The target was a MaoC-like domain-containing protein from an unclassified member of the Candidatus Melainabacteria, possibly a single domain of the full protein. The site lay across several β-strands and neighbouring loops, and the binder was a 112-residue nanobody.

Target sequence: MAYKINQEITPFQIEVDKYRPCYYAGASGDFNPIHIDNDFAKAVGLGGVILHGLCTMAYVYRAVMNNKDPEKLKKIKARFKGMVRPNDKLTVSGKVTAIENNLATIDLLATNQKNEHIITNACAAIEI

Starting nanobody: EVQLVESGGGLVQAGGSLRLSCVASGISLHLYSVAWYRQPPGNERDWVATINFDTQYYADSVKGRFTVSRDNAKNTLYLQMNSLEPEDTATYYCWDAYNRIWGQGTLVTVSS

Modelled complex:
Amino acid sequence: MAYKINQEITPFQIEVDKYRPCYYAGASGDFNPIHIDNDFAKAVGLGGVILHGLCTMAYVYRAVMNNKDPEKLKKIKARFKGMVRPNDKLTVSGKVTAIENNLATIDLLATNQKNEHIITNACAAIEI
Amino acid sequence: EVQLVESGGGLVQAGGSLRLSCVASGISLHLYSVAWYRQPPGNERDWVATINFDTQYYADSVKGRFTVSRDNAKNTLYLQMNSLEPEDTATYYCWDAYNRIWGQGTLVTVSS
């Protein structure tokens, strides 16, 4: 499918399962207690357990790729801004902002159910 | 170029209803998540409701009383507020996270 400037990607929506941080800890081997232990996460000022940033990045990657050829993804970047918590409803969306040299640049947005940013400075470049 | 303009605020007695509107230009509301926030006098802005495609989310304090919706043809977001209480007194704002734009706000005053 051809990309056009101002074309919007199909939004990617996912609910963070209550136990997703625990499941991801098991899968990734990252057992930092901020992802597992509510009492510990509260004690260090996080208000409760949070999802791993790499899991959030995986959702952003899935939104951009949407079953496309992974070799066409030339760049993906984002900075984590907001914490992602159990039961959050996340939306990843984006808009094509440039097409140059057979590359489409997509400006990306990820927000929670309160429409708060969870990433910032986010974009991807896809070979067309 | 992106603008959000709220309207429909006013003075209403407790138990009454109001419908707020947020008219957008420069962005298509049906393709992006847009939210209502409110700022009670002397307080920070609080989240009220979000519409994200066909999905609506509500703060617990307004669930069952407020309904968020949109009219794609008019590029307008609505907030239907029923069973209003004095605690709902606030300036109500639209928030577009994509462009990082707030509207100017519309004041709702609920008297007892």
């Amino acid at each position: 499918m051809a990309y056009k400037i101002n074309q919007e990607i199909t939004p990617f929506q996912i609910e963070v399962d209550k136990y997703r941080p625990c499941y991801y800890a098991g899968a990734s081997g990252d057992f930092n207690p901020i992802h597992i232990d509510n009492d510990f996460a509260k004690a260090v000022g996080l208000g409760g357990v949070i999802l791993h940033g790499l899991c959030t990045m995986a959702y952003v990657y899935r939104a951009v790729m949407n079953n496309k050829d992974p070799e066409k993804l030339k760049k993906i970047k984002a900075r984590f801004k907001g914490m992602v918590r159990p039961n959050d409803k996340l939306t990843v969306s984006g808009k094509v902002t440039a097409i140059e040299n057979n590359l489409a640049t997509i400006d990306l947005l990820a927000t929670n159910q309160k429409n708060e940013h969870i990433i910032t400075n986010a974009c991807a470049a896809i070979e067309i | 170029e992106v603008q959000l303009v709220e309207s429909g605020g006013g003075l209403v007695q407790a138990g009454g209803s109001l419908r707020l509107s947020c008219v957008a230009s420069g962005i298509s509301l049906h393709l992006y998540s847009v939210a209502w926030y409110r700022q009670p006098p002397g307080n920070e802005r609080d989240w009220v409701a979000t519409i994200n495609f066909d999905t609506q989310y509500y703060a617990d304090s307004v669930k069952g009383r407020f309904t968020v919706s949109r009219d794609n043809a008019k590029n307008t977001l609505y907030l239907q507020m029923n069973s209003l209480e004095p605690e709902d007194t606030a300036t109500y704002y639209c928030w577009d996270a994509y462009n990082r734009i707030w509207g100017q706000g519309t004041l709702v005053t609920v008297s007892s």

Structures and outcomes alike were computed, so every statement about binding is a prediction. Residues are numbered sequentially along each chain, not by an antibody scheme.

On the target, the strands presented Gln13, Lys89, Thr91, Ser93, Lys95 and Leu109, while the loops supplied Glu8, Pro11 and the stretch from Gln113 to His117. The starting nanobody reached Glu8 with CDR1, the Thr91 region with CDR2, and Leu109 and His117 with CDR3. Its framework residues Tyr37 and Trp47 met target Lys114.

The first mutant combined p.Leu31His and p.Val34Arg in CDR1 and was predicted to bind far better. Leu31 had only packed against target Glu8, whereas histidine kept that packing and added hydrogen bonds through both backbone and side chain, as suits a polar ring beside a carboxylate. Val34 had grazed target Asn115, and Arg34 bonded to it through its backbone. Binder Asn52 also gained a bond to Asn115, while Ser33 lost its own. The credit could not be divided between the mutations, and both entered the running best.

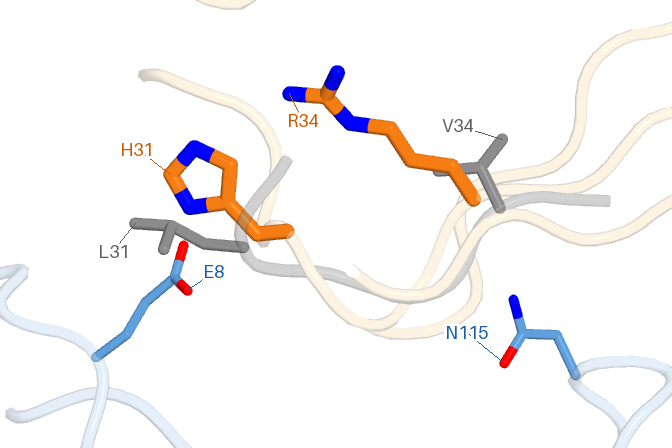
Mutations p.Leu31His and p.Val34Arg beside target Glu8 and Asn115, with old side chains in gray, new ones in orange and target residues in blue. Each close-up shows one of several predicted models, with close polar atoms joined by dashes; a bond that most other predictions lack is treated as absent in the text.

For p.His31Arg, the predicted effect was strongly negative. An arginine might seem the natural partner for target Glu8, but it hardly reached that residue, and both of the histidine's hydrogen bonds disappeared. Binder Arg34 and Asn52 also lost their bonds to target Asn115. The fit of the compact imidazole probably mattered more than a positive charge.

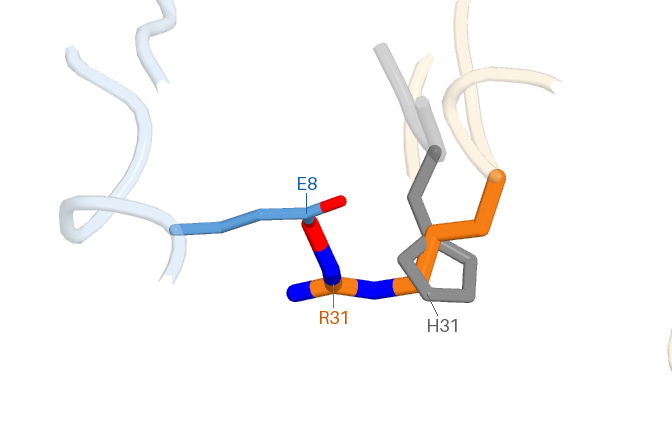
Mutation p.His31Arg with target Glu8.

In CDR2, p.Tyr57Val was predicted to be highly deleterious. The tyrosine had lain against target Lys89 and Gln113, and with valine the nanobody could not be placed reliably. A short, branched side chain presumably could not replace the broad surface that the ring offered those long residues.

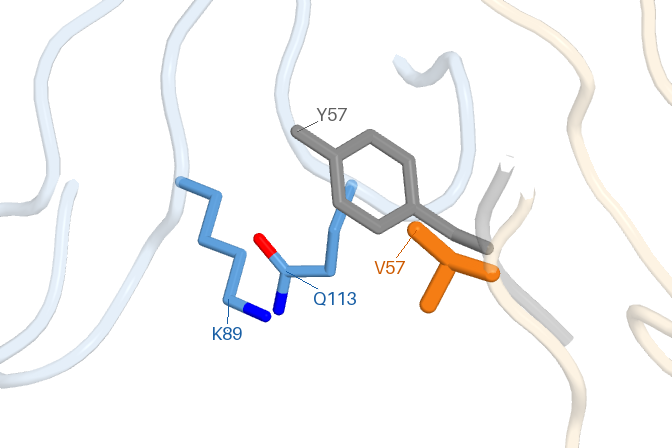
Mutation p.Tyr57Val with target Lys89 and Gln113.

The next mutant, p.Thr50Arg in CDR2, was predicted to bind worse. Thr50 had hydrogen-bonded to the backbone of target Gln113. Arginine instead bonded to target Thr91 and Asn115 and packed on the latter, with the nanobody in a different pose. The long side chain apparently found new partners at the expense of the original fit.

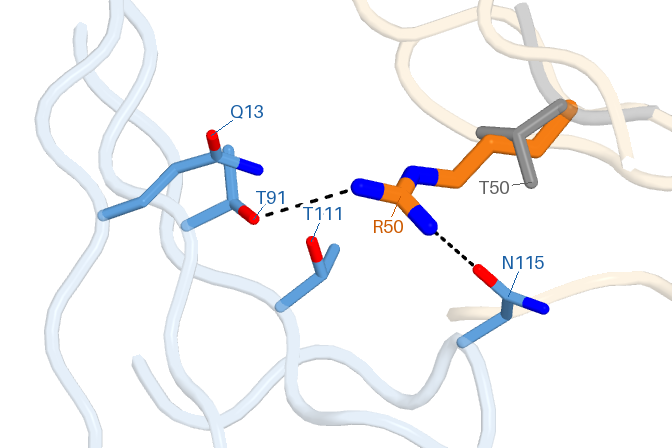
Mutation p.Thr50Arg with target Gln13, Thr91, Thr111 and Asn115, the old binder overlaid on the new pose.

Together, p.Ser28Asn in CDR1 and p.Tyr98Ile in CDR3 were predicted to destabilize the complex severely, and no dependable pose emerged. Ser28 had only brushed target Lys95, but Tyr98 had packed on Lys95, Asp107 and Leu109 and hydrogen-bonded to Asp107. Losing the ring and its hydroxyl was the likelier cause, although neither mutation was tested alone.

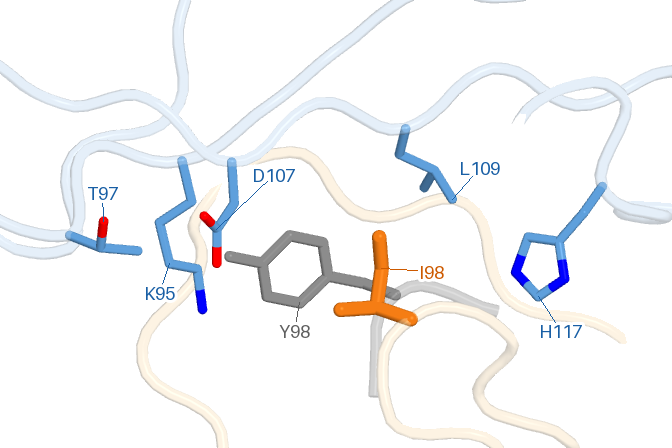
Mutation p.Tyr98Ile, laid onto the earlier design's pose, with target Lys95, Thr97, Asp107, Leu109 and His117.

The CDR1 mutation p.Ser33Gly was predicted to be beneficial. By then the serine made only glancing contact with target Leu109 and Asn115, and glycine just skimmed Asn115. Around it, binder Tyr32 gained packing on target Leu109 and gave up Pro11, which binder Phe53 took up, while binder His30 left target Glu8. Removing the side chain may have let the loop settle more comfortably. Gly33 joined the running best.

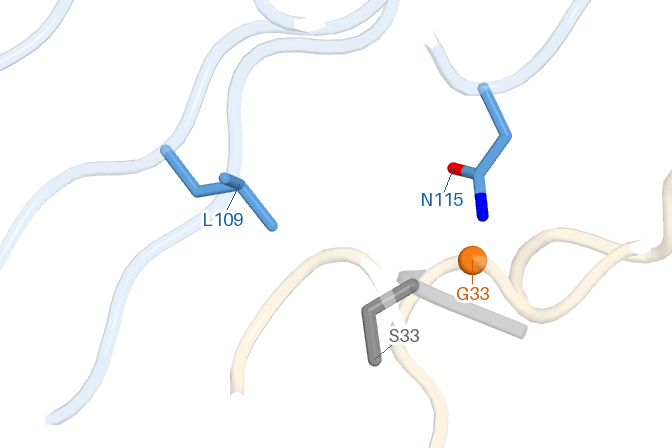
Mutation p.Ser33Gly with target Leu109 and Asn115.

With p.Thr50Leu, the nanobody was predicted to bind much worse. Threonine had both packed on target Gln113 and bonded to its backbone, whereas the leucine mutant had no convincing pose. Leucine is larger and cannot make that bond. Taken with the arginine result, this suggested that the position needed a small polar residue.

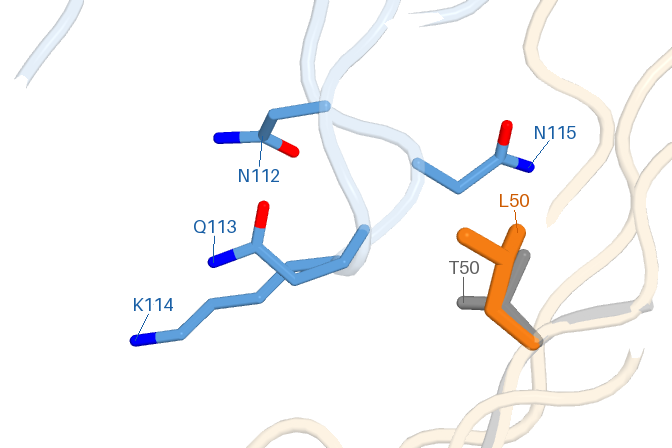
Mutation p.Thr50Leu, laid onto the earlier design's pose, with target Asn112, Gln113, Lys114 and Asn115.

Back in CDR1, p.Tyr32Lys was predicted to be very harmful. The ring had rested on target Glu8, Ser93 and Leu109, while the lysine made no lasting contact despite the nearby acid. Binder His31 also lost both hydrogen bonds to Glu8, and a new bond from binder Tyr98 to target Lys95 did not compensate. The ring probably supported its neighbour as well as covering the strands.

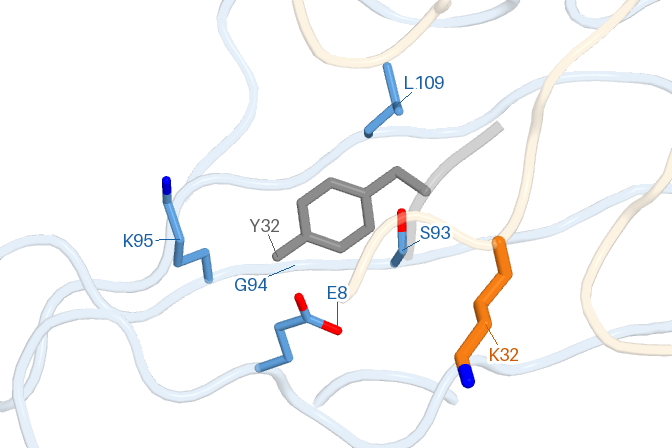
Mutation p.Tyr32Lys with target Glu8, Ser93, Gly94, Lys95 and Leu109.

Pairing p.Gly33Ser with p.Arg34Trp had a large negative predicted effect. The restored serine made backbone and side-chain hydrogen bonds to target Asn115, which glycine had only skimmed. Tryptophan, like the arginine at this stage, scarcely met Asn115, and binder His31 lost its backbone bond to target Glu8. Serine had already fared worse than glycine, but the tryptophan's share was unknown, and these contacts did not readily explain so large a loss.

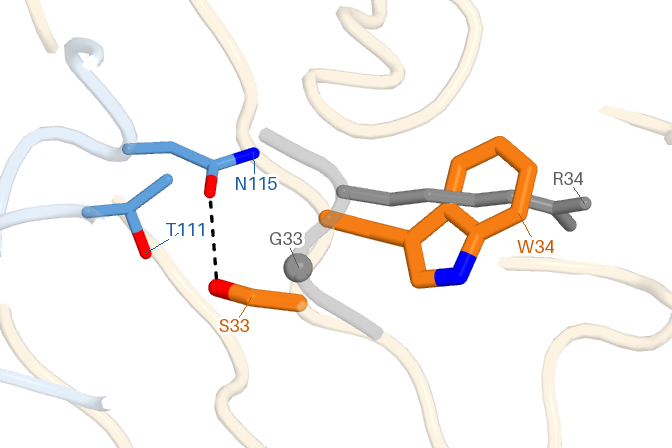
Mutations p.Gly33Ser and p.Arg34Trp with target Thr111 and Asn115.

Next, p.Tyr32Phe was predicted to stabilize the complex. The ring kept target Glu8 and Ser93 but exchanged Leu109 for Gly94 and Lys95. The tyrosine hydroxyl had no hydrogen-bond partner on the target at that point, and removing it plausibly let the ring lie closer along the strand, where glycine leaves the backbone exposed. Phe32 was carried into the running best.

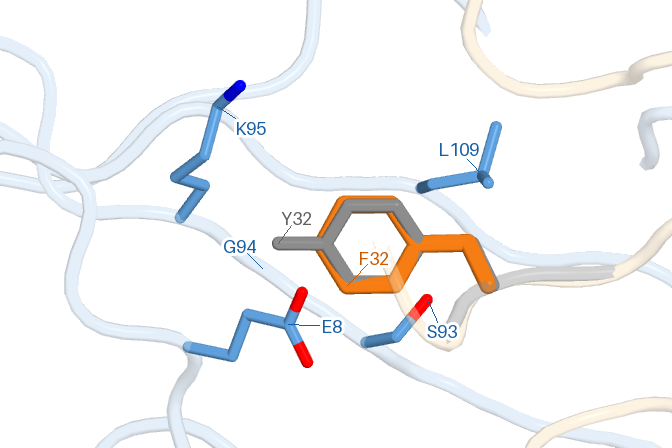
Mutation p.Tyr32Phe with target Glu8, Ser93, Gly94, Lys95 and Leu109.

In CDR3, p.Ala97Gln was predicted to be strongly deleterious. Ala97 had bonded through its backbone to target His117, and the glutamine mutant could not be positioned with confidence. A backbone bond requires a close approach, which the longer side chain may have obstructed.

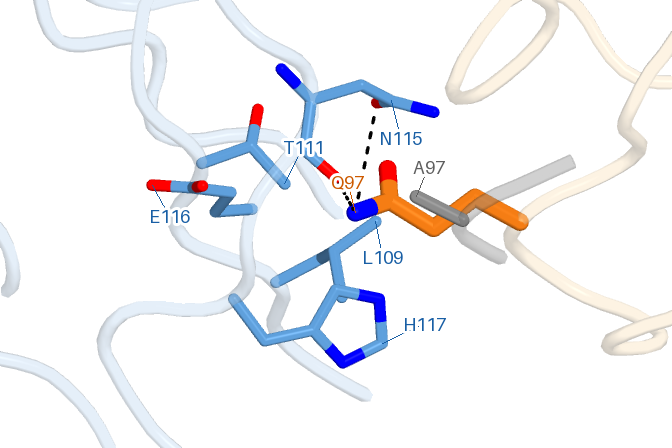
Mutation p.Ala97Gln with target Leu109, Thr111, Asn115, Glu116 and His117.

The mutant carrying p.His31Leu and p.Phe32Tyr was predicted to bind worse. Both starting residues were back, and both sat loosely: Leu31 made no hydrogen bonds to target Glu8, and Tyr32 only brushed Glu8 and Ser93. Binder Arg34 and Asn52 regained bonds to target Asn115, but Ala35, Thr50 and Trp95 stopped packing on it. The result agreed with a preference for His31 and Phe32 without separating their contributions.

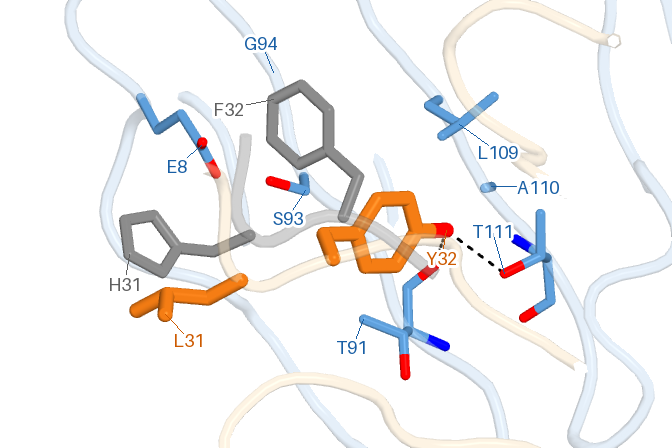
Mutations p.His31Leu and p.Phe32Tyr with target Glu8, Thr91, Ser93, Gly94, Leu109, Ala110 and Thr111.

For p.Arg34Ala with p.Tyr98Leu, the predicted effect was sharply negative, with no trustworthy pose. Arg34 had been marginal at target Asn115, whereas Tyr98 had packed on target Lys95 and Leu109 and bonded to Asp107. Leucine, like isoleucine, offers neither a ring nor a hydroxyl. Suspicion again fell on position 98, though a role for Arg34 could not be excluded.

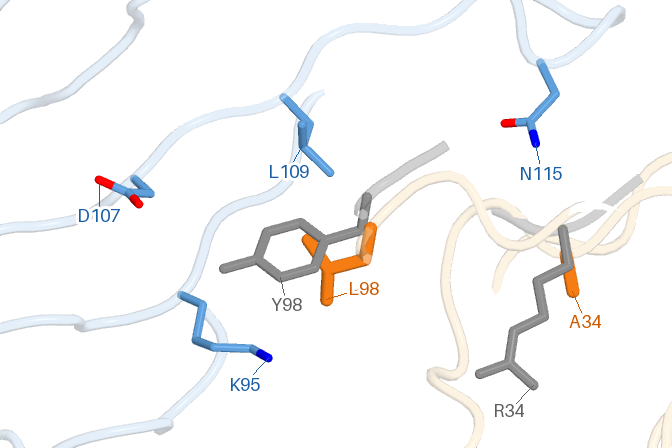
Mutations p.Arg34Ala and p.Tyr98Leu with target Lys95, Asp107, Leu109 and Asn115.

The mutation p.Gly33Leu was predicted to destabilize the complex greatly. In the running best, Gly33 now made a backbone hydrogen bond to target Asn115, and with leucine no reliable binding arrangement was found. There was probably too little room for a bulky side chain so close to the target.

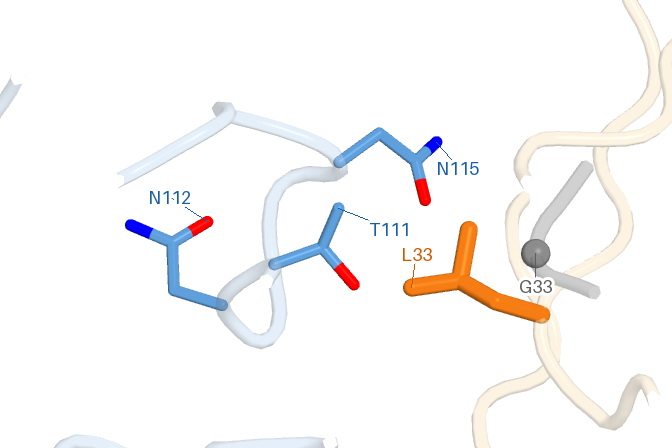
Mutation p.Gly33Leu with target Thr111, Asn112 and Asn115.

At the same position, p.Gly33Asn was predicted to be harmful. Asparagine replaced the backbone bond to target Asn115 with a hydrogen bond to Ser93 and packing on Leu109. Binder Arg34 and Asn52 picked up bonds to Asn115, but Phe32 came off target Gly94 and Lys95. Serine, leucine and asparagine had all fared worse than glycine, suggesting that even a side chain with partners of its own disturbed the loop's fit.

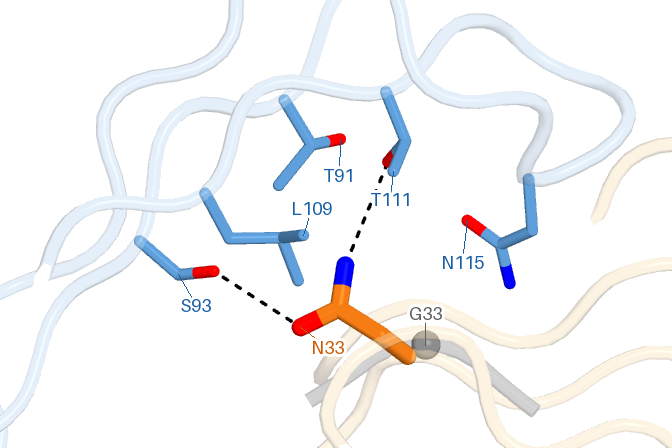
Mutation p.Gly33Asn with target Thr91, Ser93, Leu109, Thr111 and Asn115.

Combining p.Arg34Gln with p.Phe53His in CDR2 was predicted to be neutral. Glutamine grazed target Asn115 much as arginine had. Histidine kept the phenylalanine's packing on target Pro11 and traded packing on Ser93 for a hydrogen bond, while binder His31 lost its backbone bond to target Glu8. Gains and losses may have cancelled, and the running best was retained.

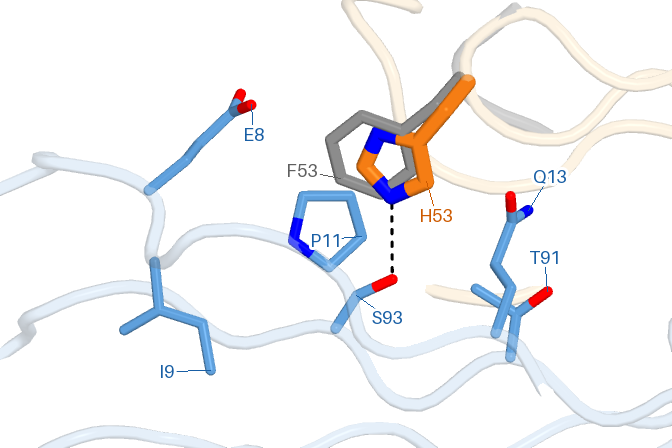
Mutation p.Phe53His with target Glu8, Ile9, Pro11, Gln13, Thr91 and Ser93.

The best design overall carried p.Leu31His, p.Tyr32Phe, p.Ser33Gly and p.Val34Arg, all in CDR1. It was predicted to bind far better than the starting nanobody, with a confidently modelled interface.

Final nanobody: EVQLVESGGGLVQAGGSLRLSCVASGISLHHFGRAWYRQPPGNERDWVATINFDTQYYADSVKGRFTVSRDNAKNTLYLQMNSLEPEDTATYYCWDAYNRIWGQGTLVTVSS

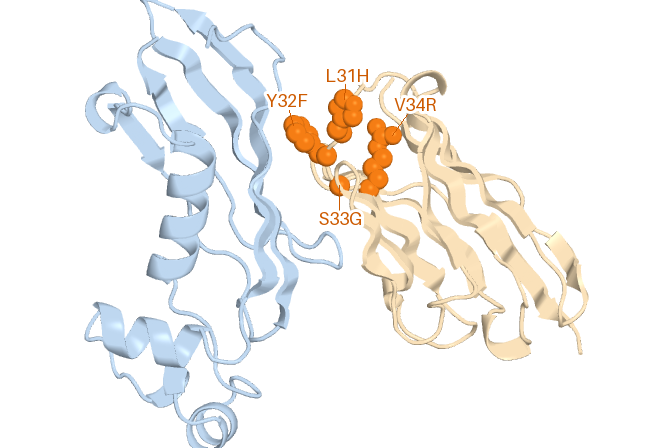
The whole final complex, with the target in pale blue, the binder in pale orange and side chains that differ from the start as orange spheres.

The predictions favored a closely fitted CDR1: histidine at binder position 31 to hydrogen-bond with target Glu8, phenylalanine at 32 to lie along target Ser93 to Lys95, and glycine at 33 beside target Asn115. Elsewhere they favored a small polar threonine at 50 for the backbone of target Gln113, a tyrosine at 57 against target Lys89 and Gln113, and a small alanine at 97 near target His117. Tyrosine at 98, spanning target Lys95, Asp107 and Leu109, also looked worth keeping, although it was only changed in pairs. Positions 34 and 53 tolerated glutamine and histidine together, and binder Tyr37, Trp47 and Trp95 held the target's Gln113 to His117 loop but were never varied.

The changes to avoid were added bulk at 33, 50 or 97, aliphatic replacements for the tyrosines at 57 and probably 98, and long cationic side chains at 31 or 32, however inviting target Glu8 looked. In these models, new hydrogen bonds were of little use when they came at the cost of the surrounding fit.